# Binding a VapC family toxin with a minibinder

The target is a type II toxin-antitoxin system VapC family toxin from a Candidatus Woesearchaeota archaeon.

Target sequence: MTLVFDTSLLIEIEKRNKAVIEKLKEYMELYPAAPQITFMNYFEFYDGIQGKQLHNKEKALAFINNFNMINIIKKTGETLSGLKRKYEKLGNIIPLADLMIASQVIENNLILVTLDKDFERIEEMNKIILSI

Starting binder: MDPKDELFNLARGGREPIRRDPRRFRRRQARAFKRVLDDAGFPLEDDEDELEEILDLIDDIGRSRRPGPKLFYFLLLIVEVGDFANDVREREAQ

Predicted starting complex, target first:
């Protein structure tokens, strides 16, 4: 299975967070295919760098543009609808952005790597939540 | 071409860094860093830790046989070289 890097993780890699990087080296040995990102991950990262000076923006774009981004397709909408209805029925209201990320991870049979513990709530999604 | 821009372009790399000859890539990076150091007047000792980290990443990329680890080390190289190029850019603006 292939890893998906969440936005929180992408930010810490660009900051050269040594604890995060060392932990990721361990997981890259277990899951050696090229890591991917979702549409929401790209959006959040791209939006977050718009205030940077030109040279820093160029560095950030060089970083993020090396990832394959998983495109949204009609199946993504179908998966999203199923998750939304399930968790509403269970009384667990999950933010749409998190369900969007989960939909792409689930439908592509991937593993989300994240620092955000809120993803524990989404049972269908394979995930690695880093505690740093 | 501005030496800082050359370093940034090398950090952005070839489109397929996994298939590139690691020794050829290392030689190109070493020449670019030597030019930047010579132009900026950096004592090697002052930048030794950052340069060592860059060279270690180049070695890690060259030794990686799987696409995930190879891409991951290349991403780290982009960040490291980008920060180095920004430091050189700041020094030249003084």
């Amino acid at each position: 299975m292939t890893l998906v890097f969440d936005t929180s993780l992408l930010i810490e890699i660009e900051k050269r967070n040594k604890a995060v990087i060392e932990k990721l080296k361990e997981y890259m040995e277990l899951y050696p295919a090229a890591p991917q990102i979702t549409f929401m991950n790209y959006f959040e990262f791209y939006d977050g760098i718009q205030g940077k000076q030109l040279h820093n923006k160029e560095k950030a774009l060089a970083f993020i543009n090396n990832f394959n981004m998983i495109n949204i397709i009609k199946k993504t909408g179908e998966t999203l609808s199923g998750l939304k209805r399930k968790y509403e029925k269970l009384g667990n209201i999950i933010p749409l952005a998190d369900l969007m990320i989960a939909s792409q991870v689930i439908e592509n049979n991937l593993i989300l790597v994240t620092l955000d513990k809120d993803f524990e709530r989404i049972e269908e999604m394979n995930k690695i939540i880093l505690s740093i | 071409m501005d030496p800082k821009d050359e370093l940034f372009n090398l950090a952005r790399g070839g489109r397929e860094p996994i298939r590139r000859d690691p020794r050829r890539f290392r030689r190109r990076q070493a020449r670019a860093f030597k030019r930047v150091l010579d132009d900026a007047g950096f004592p090697l000792e002052d930048d030794e830790d950052e340069l060592e980290e860059i060279l270690d990443l180049i070695d890690d990329i060259g030794r990686s046989r799987r696409p995930g680890p190879k891409l991951f080390y290349f991403l780290l190289l982009i960040v490291e070289v980008g920060d180095f190029a920004n430091d050189v850019r700041e020094r030249e603006a003084q």

Every structure and binding effect described here is predicted by computation rather than measured.

## The binder's fourth helix

The first candidate combines p.Phe8Trp, p.Phe72Tyr and p.Leu76Tyr. Binder Phe8 has no stable target contact, Phe72 nestles among target Phe5, Ile13, Ile21, Leu24 and Lys25, and binder Leu76 rests on target Ile21. Once these mutations are in the sequence, predicted affinity is far lower. No reliable bound arrangement emerges. Larger, hydroxyl-bearing side chains may suit this greasy patch poorly, although no single mutation can be blamed.

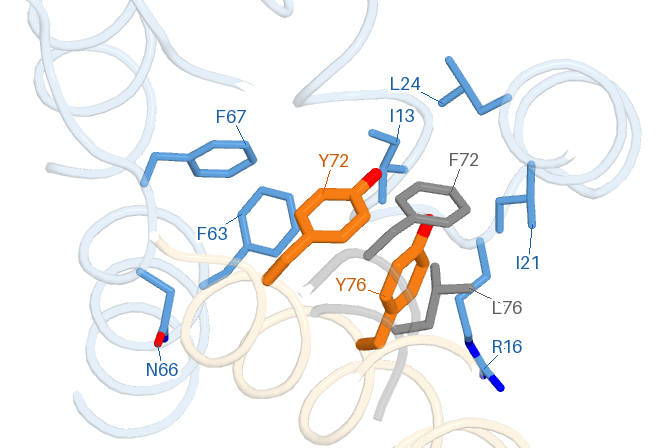
Mutations p.Phe72Tyr and p.Leu76Tyr overlaid on the earlier pose, with old side chains gray, new ones orange, and target residues, including Ile13, Ile21 and Leu24, blue. In every panel, a dashed line is a polar contact in that particular model; some don't hold up in repeat predictions, and the text doesn't count them.

Mutation p.Gly68Ile replaces a binder glycine whose backbone hydrogen-bonds to the backbone of target Pro32. Predicted affinity after this change is greatly reduced. The binder has no dependable placement, perhaps because a branched side chain obstructs the close approach that glycine allows.

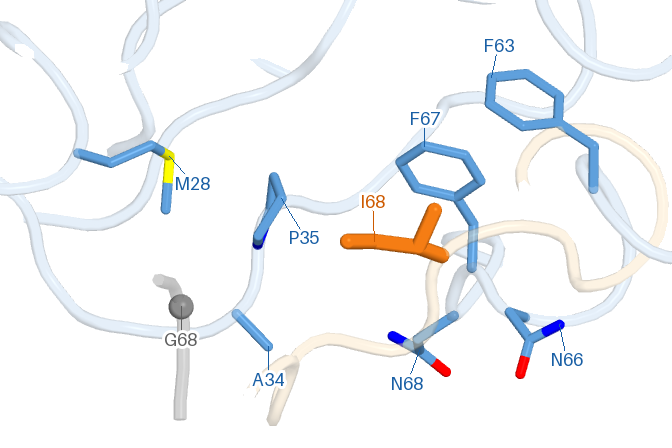
Mutation p.Gly68Ile overlaid on the earlier pose, near target Met28, Ala34 and Pro35.

Next come p.Gly68Met, p.Pro69Lys and p.Phe72Met. In the binder, Gly68 supplies the backbone bond, Phe72 fills the hydrophobic patch, and Pro69 lies against target Met28 and Pro32. The resulting binder is predicted to be far looser than the working design, which is still the starting sequence. Its contacts are uncertain. Trading glycine and two rigid rings for long, flexible chains plausibly spoils the fit.

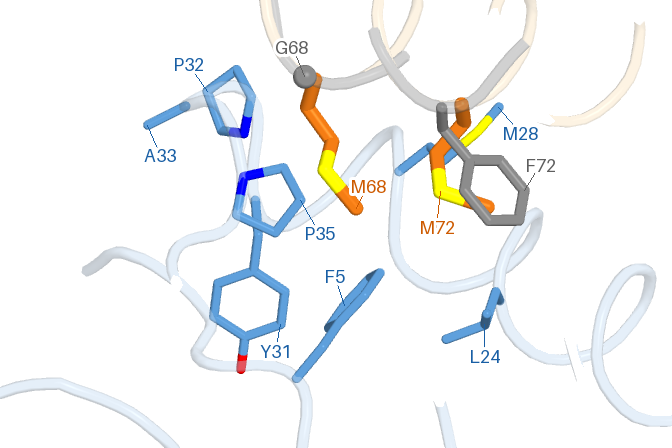
Mutations p.Phe72Met and p.Gly68Met with target Phe5, Leu24, Met28 and Pro32.

Binder Tyr73 leans on target Lys25, and p.Tyr73Gln removes its ring. This variant is expected to bind the target worse. No trustworthy complex results, but a flat ring probably supports the hydrocarbon stretch of lysine better than a polar amide does.

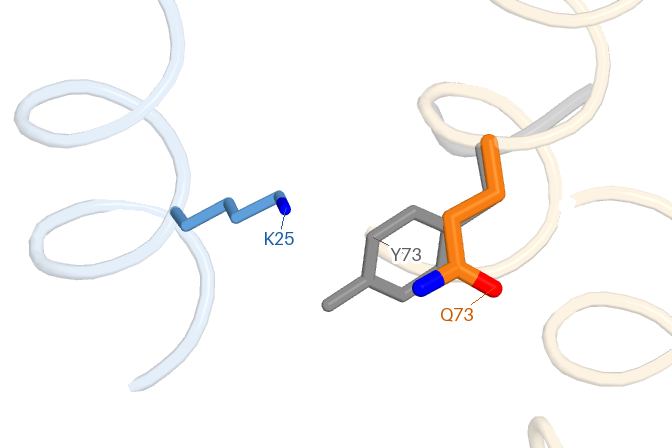
Mutation p.Tyr73Gln beside target Lys25.

Mutations p.Phe8Leu, p.Gly68Leu and p.Leu76Met alter, respectively, a residue without a steady partner, the glycine bonded to target Pro32, and the leucine on target Ile21. If they go ahead, the working design remains much the better binder in prediction. The variant's placement is unresolved. Crowding at binder position 68 could suffice, as it may with isoleucine, though the other mutations might contribute.

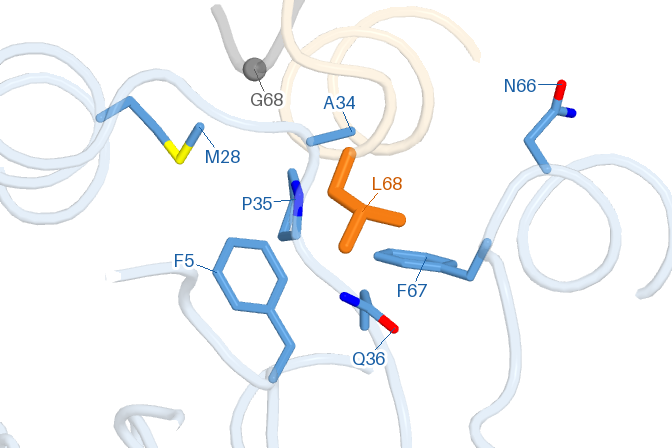
Mutation p.Gly68Leu superimposed on the earlier pose, near target Met28, Pro35 and Phe67.

Mutation p.Gly68Arg puts a long, charged side chain on that same partner of target Pro32. With arginine in place, computed affinity is far lower. Again no credible complex appears. Since hydrophobic and charged replacements fare alike, the likely constraint is space or backbone geometry.

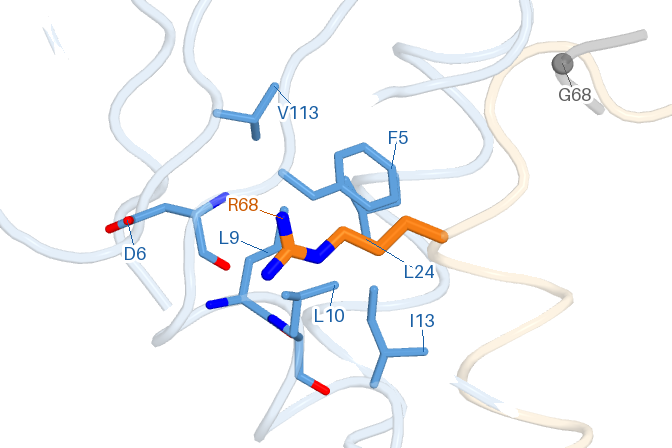
Mutation p.Gly68Arg superimposed on the earlier pose, near target Phe5, Asp6, Leu9 and Ile13.

## Around target Arg16, and the helices behind the interface

Binder Asp83 forms salt bridges with target Arg16 and Lys59, and p.Asp83Asn keeps its shape while removing its charge. Modelled affinity after the swap is reduced. The new contacts cannot be assigned, but so conservative a change suggests that charge matters between these basic residues.

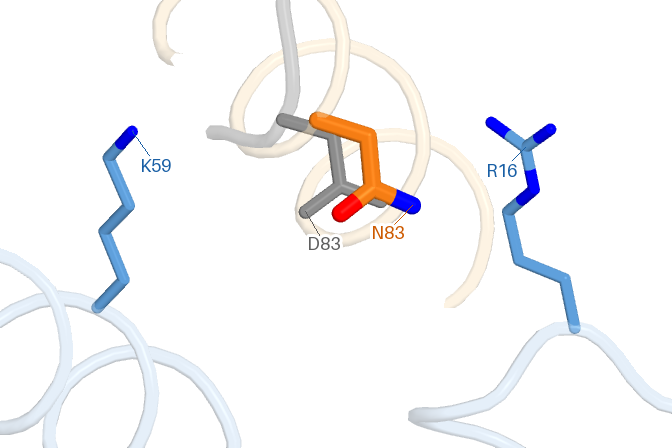
Mutation p.Asp83Asn with target Arg16 and Lys59.

Under evaluation next is p.Glu53Asp, which shortens an acid in the binder's third helix that only grazes target Arg16. The result is a looser predicted binder than the working design, with no well-defined placement. A shorter acid may reach the arginine less easily, although the faint original contact explains little.

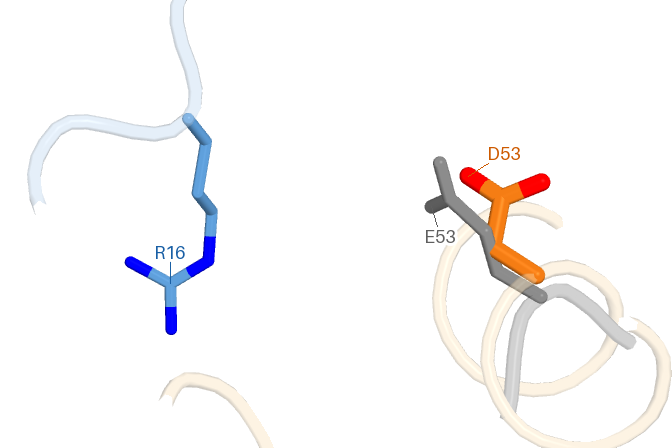
Mutation p.Glu53Asp near target Arg16.

Mutation p.Arg26Ala trims a residue in the binder's second helix that has no lasting target contact. This variant is predicted to bind better, and it becomes the working design. Ala26 makes no steady contact either, so the interface does not explain the gain. Alanine's preference for helices, or the removal of a positive charge, might help indirectly.

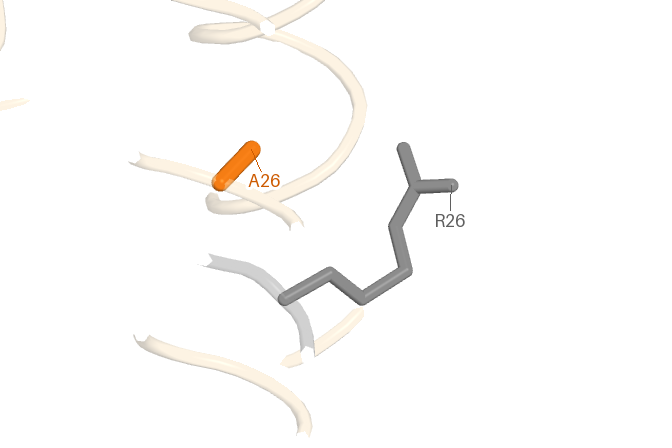
Mutation p.Arg26Ala, with no target residue near enough to draw.

The next candidate adds p.Ile54Val, p.Val79Leu and p.Glu80Ala. Binder Ile54 has no regular target partner, Val79 touches target Glu14, Arg16 and Phe63, and binder Glu80 forms a salt bridge with target Arg16. With these changes, the working design is predicted to be outperformed, so all three are carried forward.

Leu79 keeps valine's partners and also reaches target Ile13 and Lys59, while Ala80 merely brushes target Arg16. Binder Leu75 settles against target Asn66, but binder Leu71 and Ile78 lose their packing against target Pro35 and Phe63, respectively. Leucine's longer reach may outweigh the lost salt bridge, though the mutations are not tested separately.

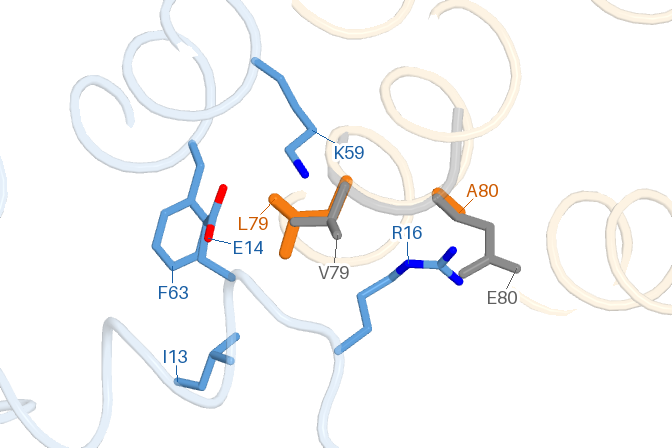
Mutations p.Val79Leu and p.Glu80Ala with target Ile13, Glu14, Arg16, Lys59 and Phe63.

## The flanks of the interface

Consider p.Phe8His, p.Leu71Ile and p.Leu76Phe. In the working design, binder Phe8 now lies against target Glu58 and Lys59, binder Leu71 skims target Ala34, Pro35 and Asn66, and binder Leu76 still meets target Ile21. Once the three are introduced, expected affinity is far lower, and no convincing complex forms. Both candidates with a ring at binder position 76 fare badly, which suggests limited room, but both also change Phe8 and another residue.

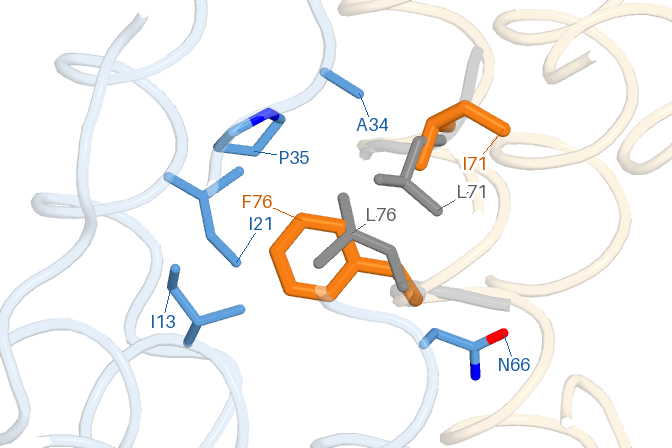
Mutations p.Leu76Phe and p.Leu71Ile with target Ile21, Ala34, Pro35 and Asn66.

Mutations p.Arg15Tyr, p.Arg66Pro and p.Pro67Val come together. Binder Arg15 contacts target Asn66, the binder's loop residue Arg66 rests on target Pro32, and binder Pro67 lightly touches target Pro32, Ala33 and Ala34. Predicted affinity afterward is sharply reduced, and the binding geometry is uncertain. Moving a proline may reshape the entry to the fourth helix and displace binder Gly68.

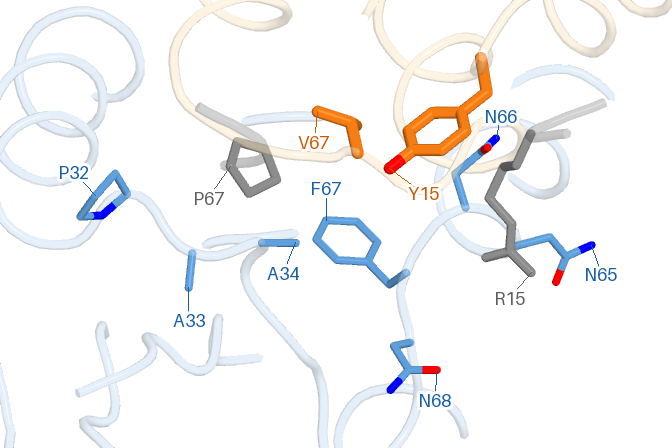
Mutations p.Arg15Tyr and p.Pro67Val overlaid on the earlier pose, near target Pro32, Ala33, Ala34 and Asn66.

Now it is p.Pro3Ala, p.Glu53Arg and p.Asp87Glu that are evaluated. Binder Pro3 and Asp87 lack steady target contacts, whereas Glu53 by now forms a salt bridge with target Arg16. The resulting binder is computed to be far looser than the working design.

None of the new residues holds on to the target. Binder Leu71 regains target Pro35 and binder Leu79 adds a backbone hydrogen bond to target Arg16, but binder Phe72 loses contact with target Ile13 and Met28. Charge reversal beside target Arg16 is a plausible cause, though it is not isolated.

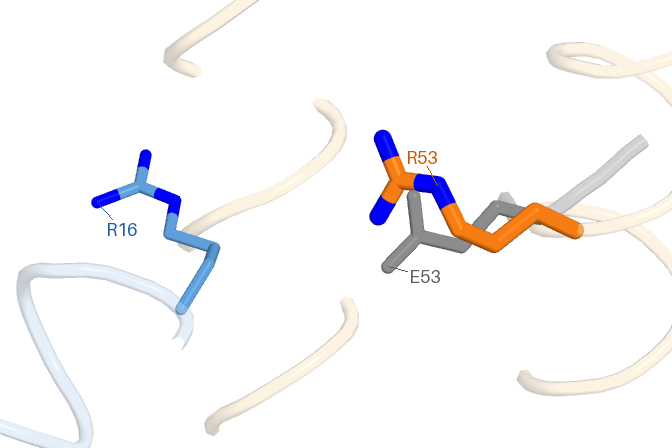
Mutation p.Glu53Arg near target Arg16.

## Around target His55 and Lys59

Another candidate carries p.Leu79Phe, p.Asp83Thr and p.Asn86Asp. Binder Leu79 sits among target Ile13, Glu14, Arg16, Lys59 and Phe63, and binder Asp83 pairs with the two basic residues there. Binder Asn86 touches target His55 and hydrogen-bonds to target Asn56. This variant is predicted to bind much worse, with no reliable placement. The ring may overfill leucine's site, and an acid at binder position 86 may not replace the one removed from 83.

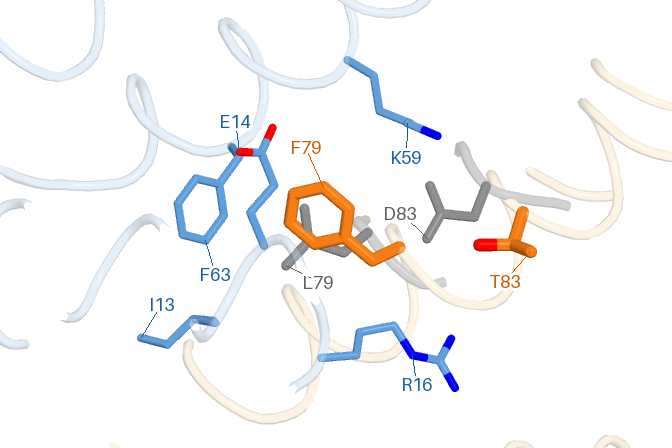
Mutations p.Leu79Phe and p.Asp83Thr with target Ile13, Arg16, Lys59 and Phe63.

Mutation p.Gly82Asp adds an acid where the binder has only a glancing contact with target Lys59. If it goes ahead, the working design stays the better predicted binder. Asp82 does form a salt bridge with that lysine, but binder Phe72, Ile78 and Leu79 lose their packing against target Phe5, Ala62 and Lys59, respectively. The new charge pair apparently costs more in fit along the helix than it returns.

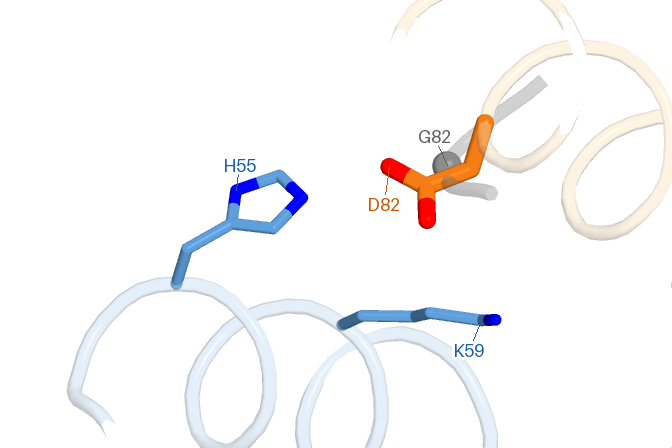
Mutation p.Gly82Asp with target His55 and Lys59.

## The supporting helices and the hydrophobic face

Mutations p.Phe25Trp, p.Gln29Met and p.Leu55Glu fall in the binder's second and third helices, at residues with no persistent target contact. Once they are in the sequence, predicted affinity is far higher, and all three join the working design.

The new side chains also lack steady target contacts. Elsewhere, binder Phe8 gains packing against target Ala62, binder Leu71 recovers target Pro35, and binder Arg89 hydrogen-bonds to target His55. Changes in the supporting helices may present the binding face more favorably, but each mutation's share is unknown.

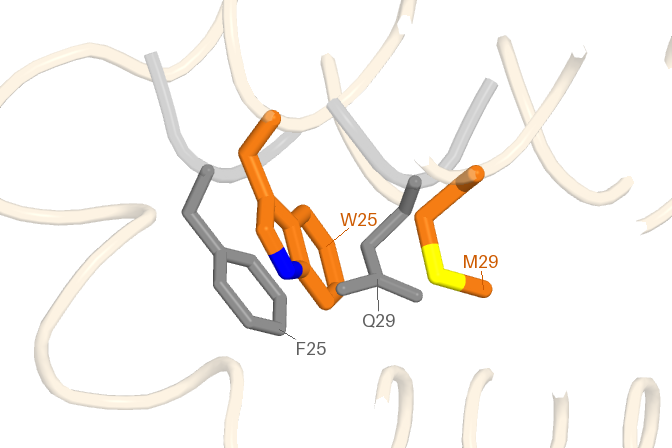
Mutations p.Phe25Trp and p.Gln29Met, with the old binder overlaid on the new pose and no target residue near enough to draw.

Take p.Gly68Phe, p.Leu75Ala and p.Leu79Ala. Binder Gly68 bonds to target Pro32, binder Leu75 covers target Phe63, Asn66 and Phe67, and binder Leu79 fills the site between target Ile13 and Lys59. Modelled affinity after these mutations is greatly reduced.

The binder shifts. Its Phe68 lies on target Ala34, Ala33 and Pro35 without the backbone bond, its Ala75 loses steady contact, and its Ala79 only skims target Arg16. Binder Asp60 gains a salt bridge to target Lys25, while binder Phe8 and Arg12 leave target Ala62. Added bulk at the start of the helix and lost bulk farther along probably combine to unseat it.

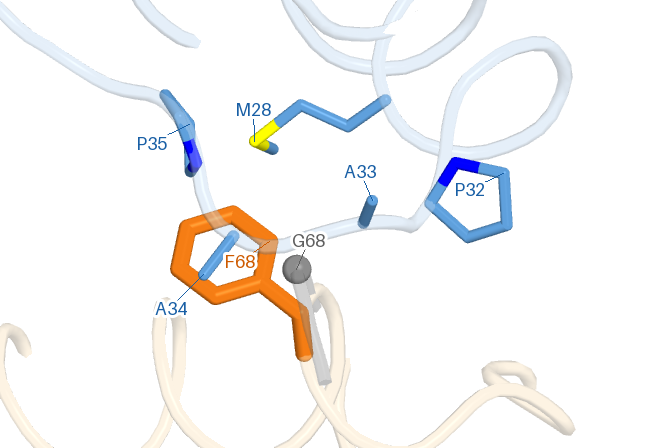
Mutation p.Gly68Phe with target Met28, Pro32, Ala33, Ala34 and Pro35.

## The interface as a whole

The best design carries p.Phe25Trp, p.Arg26Ala, p.Gln29Met, p.Ile54Val, p.Leu55Glu, p.Val79Leu and p.Glu80Ala, and is predicted to bind far better than the starting binder.

Final sequence: MDPKDELFNLARGGREPIRRDPRRWARRMARAFKRVLDDAGFPLEDDEDELEEVEDLIDDIGRSRRPGPKLFYFLLLILAVGDFANDVREREAQ

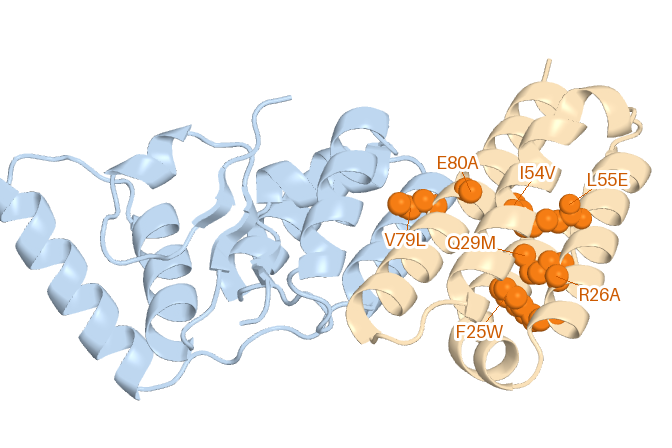
The final complex, with the target pale blue, the binder pale orange, and side chains that differ from the start as orange spheres.

The predictions favor a binder whose fourth helix lays closely fitted hydrophobic side chains along the target. These are Phe72, Leu75, Leu76 and Leu79, flanked by Pro69, Leu71 and an aromatic Tyr73, although most are changed only in combination. Binder position 68 is best left as glycine, bonded to the backbone of target Pro32. Binder Asp83 and Glu53 supply the negative charge that target Arg16 appears to need, with Asp83 also engaging target Lys59, while the acid at binder position 80 can be spared in the combination tried. Binder Asn86 and Arg89 add hydrogen bonds to target Asn56 and His55.

The predictions disfavor bulk at binder position 68, neutralizing Asp83, shortening Glu53, adding an acid at 82 and, less certainly, rings at 76 or 79. They also favor Ala26 and the combination of Trp25, Met29 and Glu55, all binder residues without steady target contact, so the supporting helices deserve attention alongside the binding face.